Substitutions in a minibinder designed against a bacterial ferritin-like domain-containing protein

The target was a ferritin-like domain-containing protein from bacteria.

Target sequence: MKNLDDLLEHEIKDLYSAENQLLKALPKMAKEANDERLIKAFEDHLKQTENHVERLKQVCELLDIKPGGQKCKAMEGLVEEGEGMIDENATPETKDAGLIASAQRVEHYEISGYGTAAHFAERLGHTEAAKLLNETLKEEQAADTKLNELAKRSINKKAE

Starting minibinder sequence: SSEEEEELERIREEVERLTEEADELLEKNPGYFYDFAILFHMADGVMSAIEDGNLELARLYFEVFKEEFEEIKRLIS

Co-folded model of the target and the binder:
């Protein structure tokens, strides 16, 4: 058994769980969001996340990995914290700020996770798997950039 | 075992020390943010394995963590 192959499998299974948890969370986040641009960002990312799950299945097929059987505790915690930040008494602006913050923490986890998995795949010479993982990594980085833009607009409105 | 617990503690202490060094380097080299994000993900892998008492997994993540940190330091230099 190759040691790095075991780490790659561990990371891939973690990401599969994380993405499936996010599939369930994103529609709720879109429904709770108030700013139309934020709602659209969540809806767009839901479509991307559906593609990310399918792409992970392709990676699993290439590497002979069963995708399920592992739960990502990190994503579970991030989703729970995001749900806990939603307060019945919060203003729409405060709720949206909390949703953006929660979403950014999710994106940072996915960036680090896909980056790590792609790096392991590259070291192992799994070129096609690495290419697929890097495609998702790039999409997650773009999603984070979008959330930063929305956070800056929210902050500027408060200052006014 | 006591021997395994001692090794897990040594790994924990070293990862914590190296992560502090990495934080300082990231502060001085913010353009390497994603490189350090991958490194910190590996450090989290070590800490999670330690929490689970899984010495073999902790060793695996620790070795790749150390390798990656040396590579990042080389890229910065």
């Amino acid at each position: 058994m190759k040691n790095l192959d075991d780490l790659l499998e561990h990371e891939i299974k973690d990401l599969y769980s994380a993405e499936n948890q996010l599939l369930k969370a994103l529609p709720k986040m879109a429904k709770e969001a108030n700013d139309e641009r934020l709602i659209k960002a969540f809806e767009d990312h839901l479509k991307q996340t559906e593609n990310h799950v399918e792409r992970l299945k392709q990676v699993c097929e290439l590497l002979d990995i069963k995708p399920g059987g592992q739960k990502c505790k990190a994503m579970e915690g991030l989703v729970e914290e995001g749900e806990g930040m939603i307060d019945e008494n919060a203003t729409p602006e405060t709720k949206d700020a909390g949703l953006i913050a929660s979403a950014q923490r999710v994106e940072h986890y996915e960036i680090s996770g896909y980056g790590t998995a792609a790096h392991f795949a590259e070291r192992l010479g799994h070129t096609e798997a690495a290419k697929l993982l890097n495609e998702t990594l790039k999409e997650e980085q773009a999603a984070d950039t979008k959330l930063n833009e929305l956070a800056k607009r929210s902050i500027n409105k408060k200052a006014e | 075992s006591s021997e395994e617990e001692e090794e897990l503690e040594r790994i924990r202490e070293e990862v914590e020390r190296l992560t502090e060094e990495a934080d300082e380097l990231l502060e001085k080299n913010p353009g390497y943010f994603y490189d350090f994000a991958i490194l910190f993900h590996m450090a989290d892998g070590v800490m999670s394995a330690i929490e689970d008492g899984n010495l073999e997994l902790a060793r695996l993540y620790f070795e790749v963590f150390k390798e990656e940190f040396e590579e990042i330091k080389r890229l910065i230099s």

All structures and all statements about binding below come from computation, and none was measured in an experiment.

Trial 1 made the substitution E68D in helix 3 of the binder, where E68 had hydrogen-bonded to target H119 and packed against it. The predicted effect on binding was negative, and the starting design remained the parent sequence. D68 kept the hydrogen bond and formed a salt bridge with target R123, but no longer packed against H119, and binder M42 lost its contact with target T116. The lost packing may have outweighed the new charge pair.

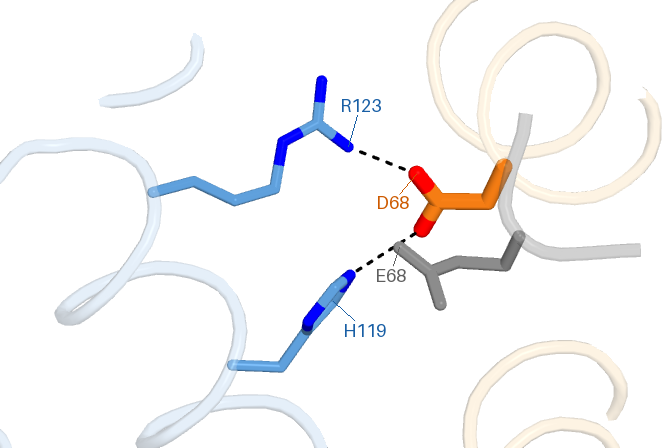
E68D near target H119 and R123, with the old side chain in gray, the new one in orange and target residues in blue. In every panel, a dashed line is a polar contact in that particular model; the description keeps to bonds found in a majority of the models.

Trial 2 introduced L26K in helix 1, at a leucine with no consistent contact with the target. Computed binding went up, and the variant became the parent sequence. K26 made no consistent contact either, so the interface did not explain the gain. Lysine may simply have suited the binder's own surface better.

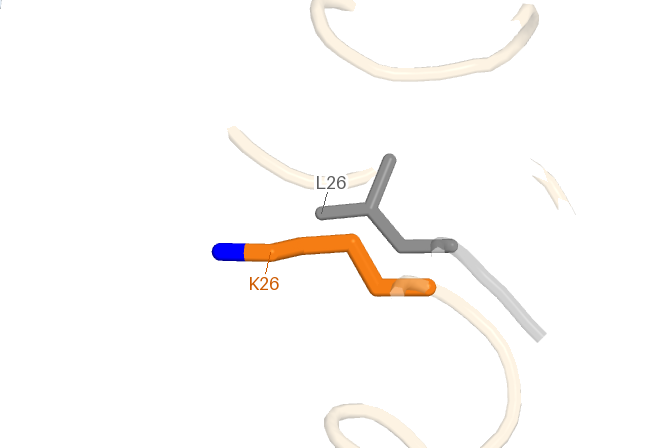
L26K, with no target residue near enough to be drawn.

Trial 3 combined A37P in helix 2 with L57V and E63Q in helix 3. A37 had grazed target S112, L57 had rested against target H10, and E63 had made no lasting contact. The set was predicted to weaken binding greatly and was discarded. No reliable binding pose emerged. Proline lacks the backbone hydrogen-bond donor that a helix needs, making A37P a plausible cause, although its effect was not isolated.

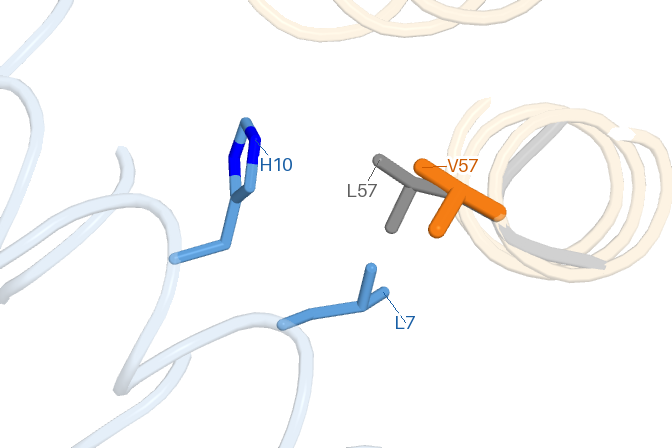
L57V beside target L7 and H10, with the variant superimposed on the earlier design's pose.

In trial 4, R17G removed a helix 1 side chain that had not consistently reached the target. Computed binding was essentially unchanged, and the parent sequence was retained. G17 also stayed clear of the target. Glycine tends to destabilize helices, but no such cost was evident here.

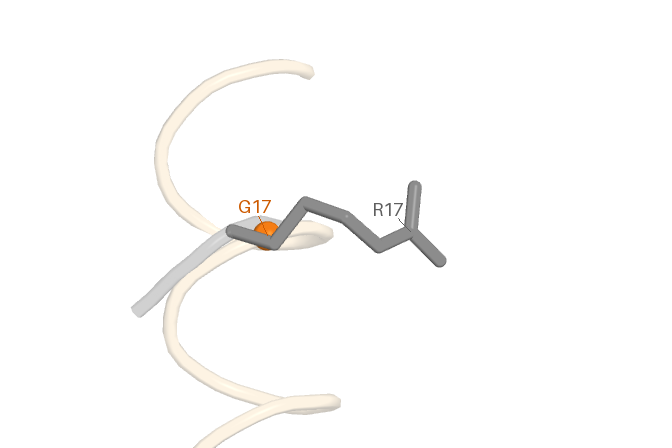
R17G, with no target residues in drawing range.

Trial 5 tested L60W in helix 3, where the leucine had packed against target N3 and L7. The predicted effect was strongly negative, and the substitution was dropped. The variant could not be placed on the target with confidence. The large, rigid indole ring was probably hard to accommodate in the space that leucine had occupied.

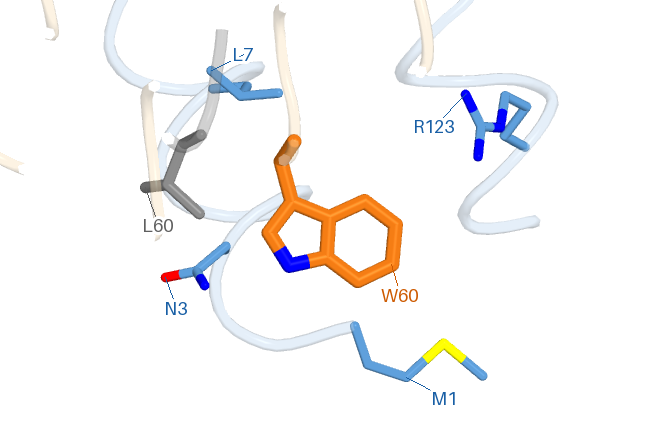
L60W with target M1, N3, L7 and R123.

Trial 6 made F69L, at a helix 3 position without persistent target contacts. It had little predicted effect on binding, and the parent sequence stayed as it was. L69 did not engage the target, while binder Y34 lost its packing against target I111. Either hydrophobic side chain appeared acceptable at position 69.

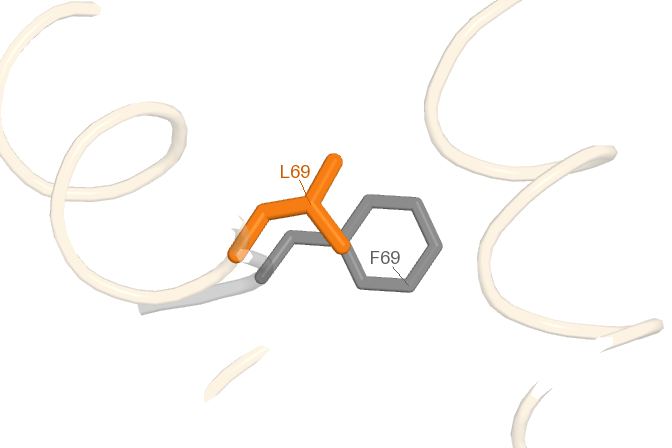
F69L, shown without target residues because none lay close enough.

Trial 7 introduced M42H in helix 2. The methionine had lain against target T116 and F120. Computed binding fell sharply, and M42 was kept. The model gave no trustworthy pose for the variant. A flexible, nonpolar chain can mold itself to a threonine methyl group and a phenyl ring, which the stiffer, more polar histidine was presumably less able to do.

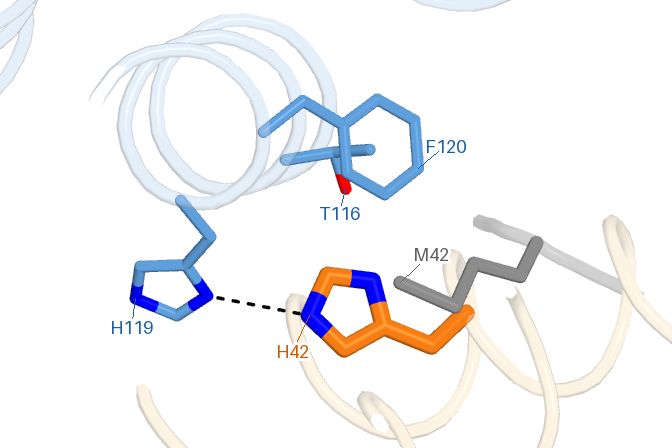
M42H next to target T116, H119 and F120.

Trial 8 brought together I38E and D52L in helix 2 and E68L in helix 3. I38 had packed against target G115 and T116, D52 had formed a salt bridge with target K73, and E68 had hydrogen-bonded to target H119. The combination was predicted to weaken binding severely and was not carried forward. Its position on the target was left uncertain. It put a charge at a packing site and removed the carboxylates from polar contacts, and any of these changes could have contributed.

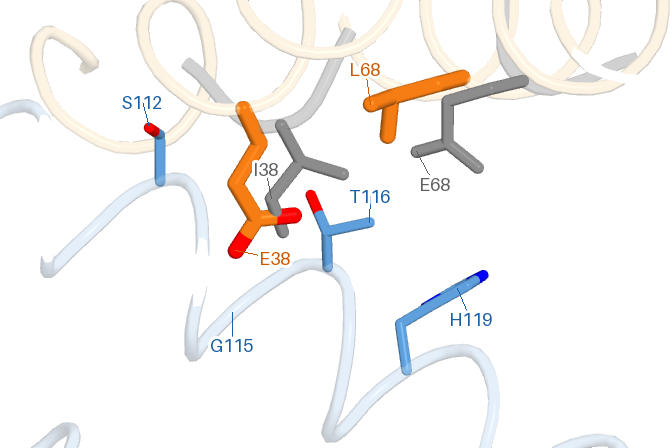
I38E and E68L with target S112, G115, T116 and H119.

Trial 9 combined G45Q in helix 2 with L60M and F69L in helix 3. Of the original residues, only L60 had consistently touched the target, at N3 and L7. The set was predicted to strengthen binding, and all three substitutions entered the parent sequence. Q45 hydrogen-bonded to target E11, and M60 retained the leucine's contacts while also reaching target D6. L69 remained out of contact, and binder H41 no longer packed against target G113. Because F69L alone had been neutral, the gain more likely came from the glutamine's hydrogen bond, the methionine's flexible reach, or both.

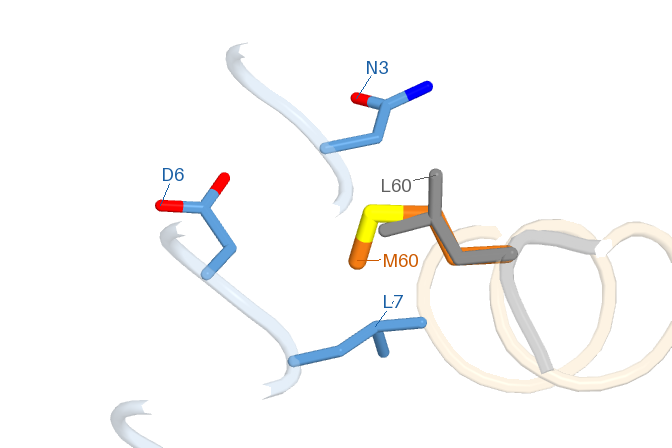
L60M against target N3, D6 and L7.

Trial 10 tested Y61I in helix 3. Y61 had packed against target L7, H10, E11 and F120 and hydrogen-bonded to H10 and E11. Computed binding dropped steeply, so the tyrosine was retained. No dependable pose was obtained. Isoleucine is hydrophobic but shorter and unable to make side-chain hydrogen bonds, and it probably could not serve both the nonpolar and polar parts of this site.

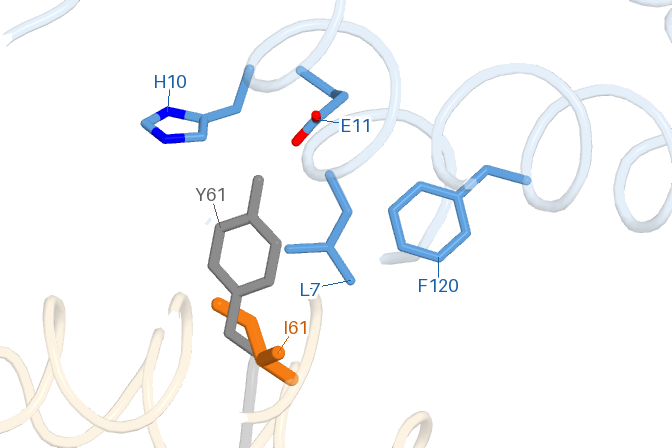
Y61I with target L7, H10, E11 and F120.

Trial 11 exchanged aliphatic residues through I38L in helix 2 and L57V and V64I in helix 3. I38 had contacted target G115 and T116, L57 target H10, and V64 target L7 and F120. The predicted effect was neutral, and the parent sequence was not replaced. L38 additionally reached target S112 and I64 reached target L4, whereas V57 only brushed H10. Binder E68 gained packing on target H119 and a salt bridge with target R123, and binder Y34 lost contact with target L137. These sites seemed to tolerate modest changes in shape, although gains and losses may have cancelled. The result also made L57V a less likely cause of the decline in trial 3.

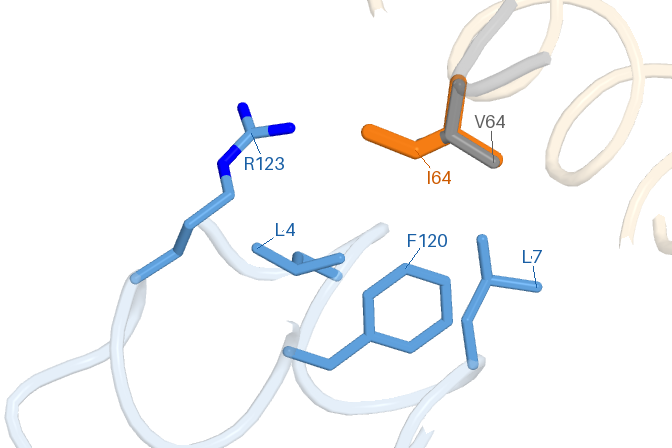
V64I among target L4, L7, F120 and R123.

Trial 12 made H41W in helix 2, where the histidine had hydrogen-bonded to target E11 and S112 and packed against Y109, S112 and T116. Predicted binding weakened greatly, and the variant was set aside. It had no well-defined pose. Tryptophan is bulkier and has only one ring nitrogen, so it was unlikely to reproduce the histidine's fit and hydrogen bonds.

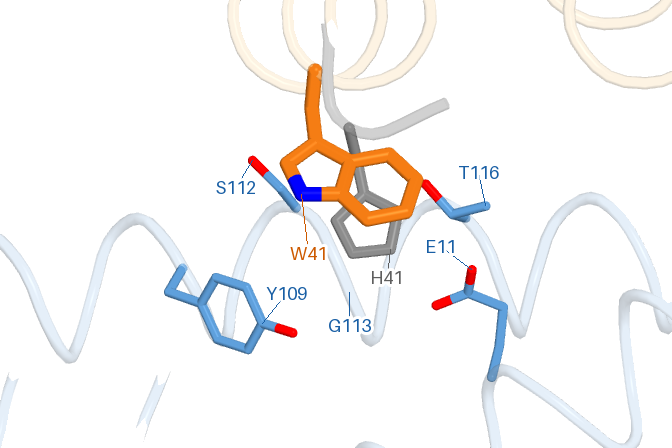
H41W surrounded by target E11, Y109, S112, G113 and T116.

Trial 13 introduced Q45H in helix 2, replacing the glutamine that had hydrogen-bonded to target E11. The predicted effect was large and negative, and Q45 stayed. H45 nevertheless kept a hydrogen bond to E11 and packed against target H10. Binder H41 regained contact with target G113, and binder E68 packed on target H119 and paired with R123, but binder Y61 lost its packing against E11. The ring may have disturbed the fit of Y61, although the contacts did not readily account for so large a decline.

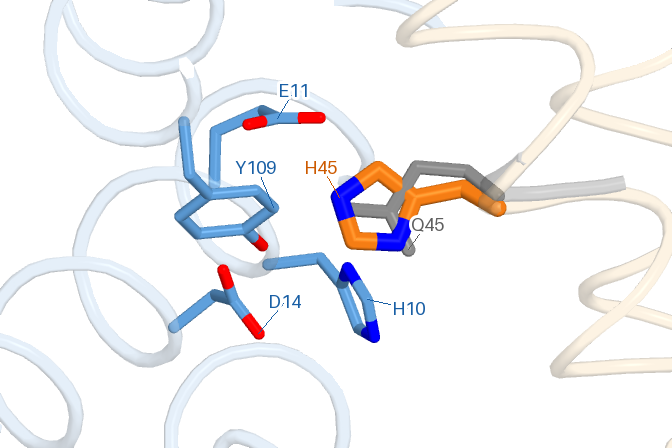
Q45H near target H10, E11, D14 and Y109.

Trial 14 combined A37V and I38S in helix 2 with Y61F in helix 3. A37 had lightly touched target S112, and I38 had packed against target G115 and T116. Y61 had contacted target L7, H10, E11 and F120, with hydrogen bonds to H10 and E11. Computed binding went far down, and none of the substitutions was kept. The complex could not be modelled with confidence. Loss of the tyrosine hydroxyl, loss of nonpolar bulk at position 38 and crowding at position 37 were all possible causes that this trial could not separate.

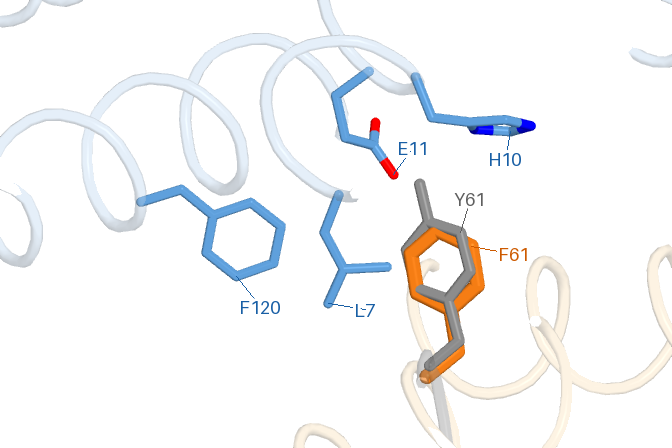
Y61F alongside target L7, H10, E11 and F120.

Trial 15 tested Y34L in helix 2. In the parent sequence, Y34 had packed against target G115 and L137. The predicted effect was positive, and the substitution was carried forward. L34 made only glancing contact with target I111, L137 and Q141, so added packing did not explain the gain. The smaller side chain, which also favors helices, may have let the rest of helix 2 settle more easily against the target.

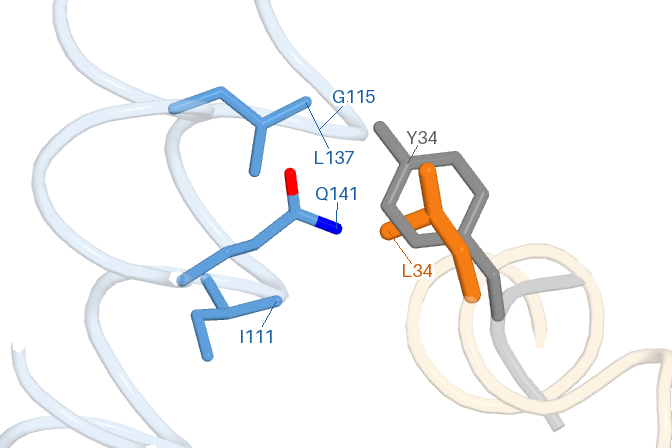
Y34L with target I111, G115, L137 and Q141.

Trial 16 made Y61S in helix 3, replacing the tyrosine that had packed against target L7, H10, E11 and F120 and hydrogen-bonded to H10 and E11. This was predicted to weaken binding markedly, and the parent sequence was retained. S61 scarcely reached L7 and made none of the other contacts. Serine offered a hydroxyl, but evidently on too short a side chain to meet the tyrosine's partners.

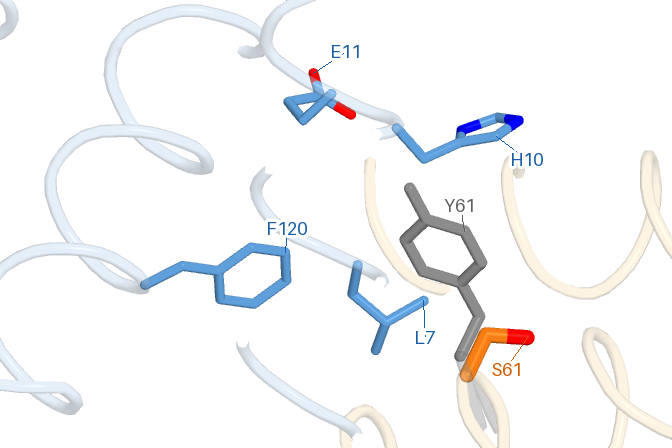
Y61S facing target L7, H10, E11 and F120.

Trial 17 combined R17G in helix 1, F33W in helix 2 and E67V in helix 3. R17 and F33 had lacked consistent target contacts, while E67 had formed a salt bridge with target R123. Computed binding stayed about level, and the set was not adopted. G17 remained out of contact, W33 packed against target I111 and Q141, and V67 merely grazed R123. Binder E68 took up a salt bridge with R123 and packed on target H119, while binder Y61 lost contact with target F120. The neighboring glutamate and the new tryptophan contacts may have offset the losses.

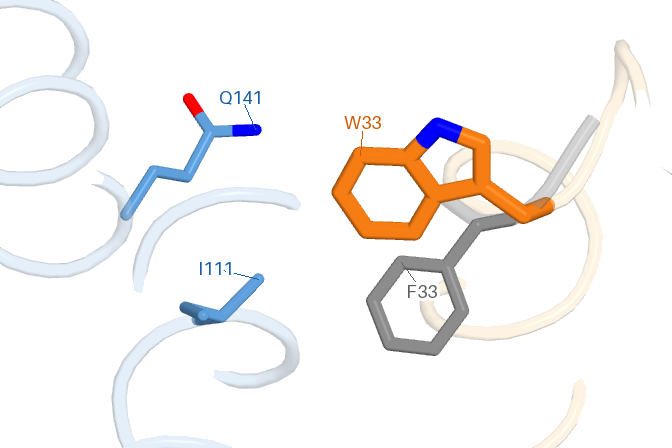
F33W beside target I111 and Q141.

Trial 18 introduced Y61H in helix 3, again in place of the tyrosine that had contacted target L7, H10, E11 and F120. The predicted effect was strongly negative, and Y61 was kept. H61 packed only against L7, without the hydrogen bonds to H10 and E11, although binder E68 gained packing on target H119. Together with the isoleucine and serine variants, this suggested that hydrophobicity, a hydroxyl or a smaller aromatic ring was not enough, and that the site favored tyrosine's combination of length, ring surface and polar tip.

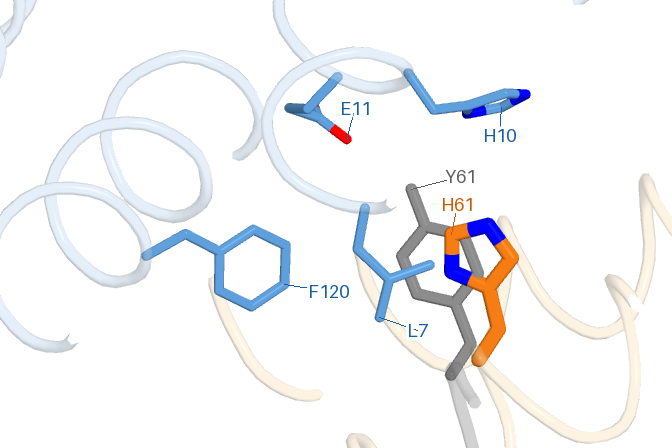
Y61H with target L7, H10, E11 and F120.

The best design overall was the variant from trial 15, which carried L26K, Y34L, G45Q, L60M and F69L. It was predicted to bind far more strongly than the starting design, and its interface was modelled with confidence.

Final minibinder sequence: SSEEEEELERIREEVERLTEEADELKEKNPGYFLDFAILFHMADQVMSAIEDGNLELARMYFEVFKEELEEIKRLIS

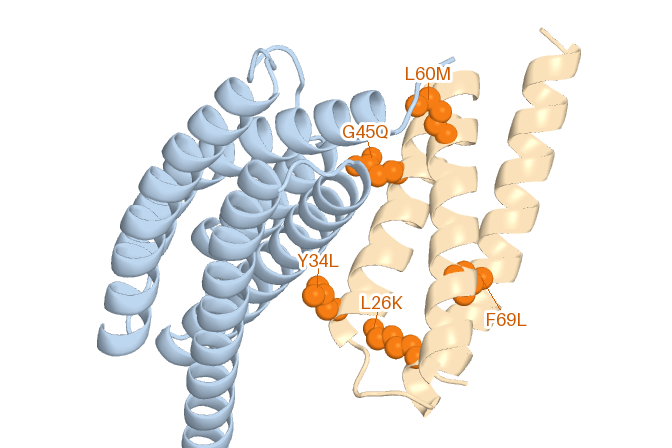
The whole final complex, with the target in pale blue, the binder in pale orange and side chains that differ from the starting design as orange spheres.

Overall, the predictions favored a binder whose helices 2 and 3 combined polar contacts around target E11 with nonpolar packing beside it. Binder Y61, H41 and Q45 all hydrogen-bonded to E11, with Y61 also bonding to target H10 and H41 to target S112. Every replacement tried for these residues greatly lowered computed binding. The packing favored methionine at binder position 42 against target T116 and F120, and leucine or methionine at 60 against target N3 and L7. Aliphatic side chains suited positions 38, 57 and 64, facing target G115 and T116, H10, and L7 and F120, respectively.

Around this core, binder D52, E67 and E68 complemented target K73, R123 and H119. Glutamate was preferred to aspartate at 68, whereas E67 appeared replaceable in one combination where E68 met R123 instead. Leucine was preferred to tyrosine at 34, and lysine to leucine at 26, away from the interface. The predictions argued against tryptophan at 41 or 60, histidine at 42 or 45, and shorter side chains at 61. Proline at 37 and polar residues at 38 were also suspect, though they were tested only alongside other substitutions.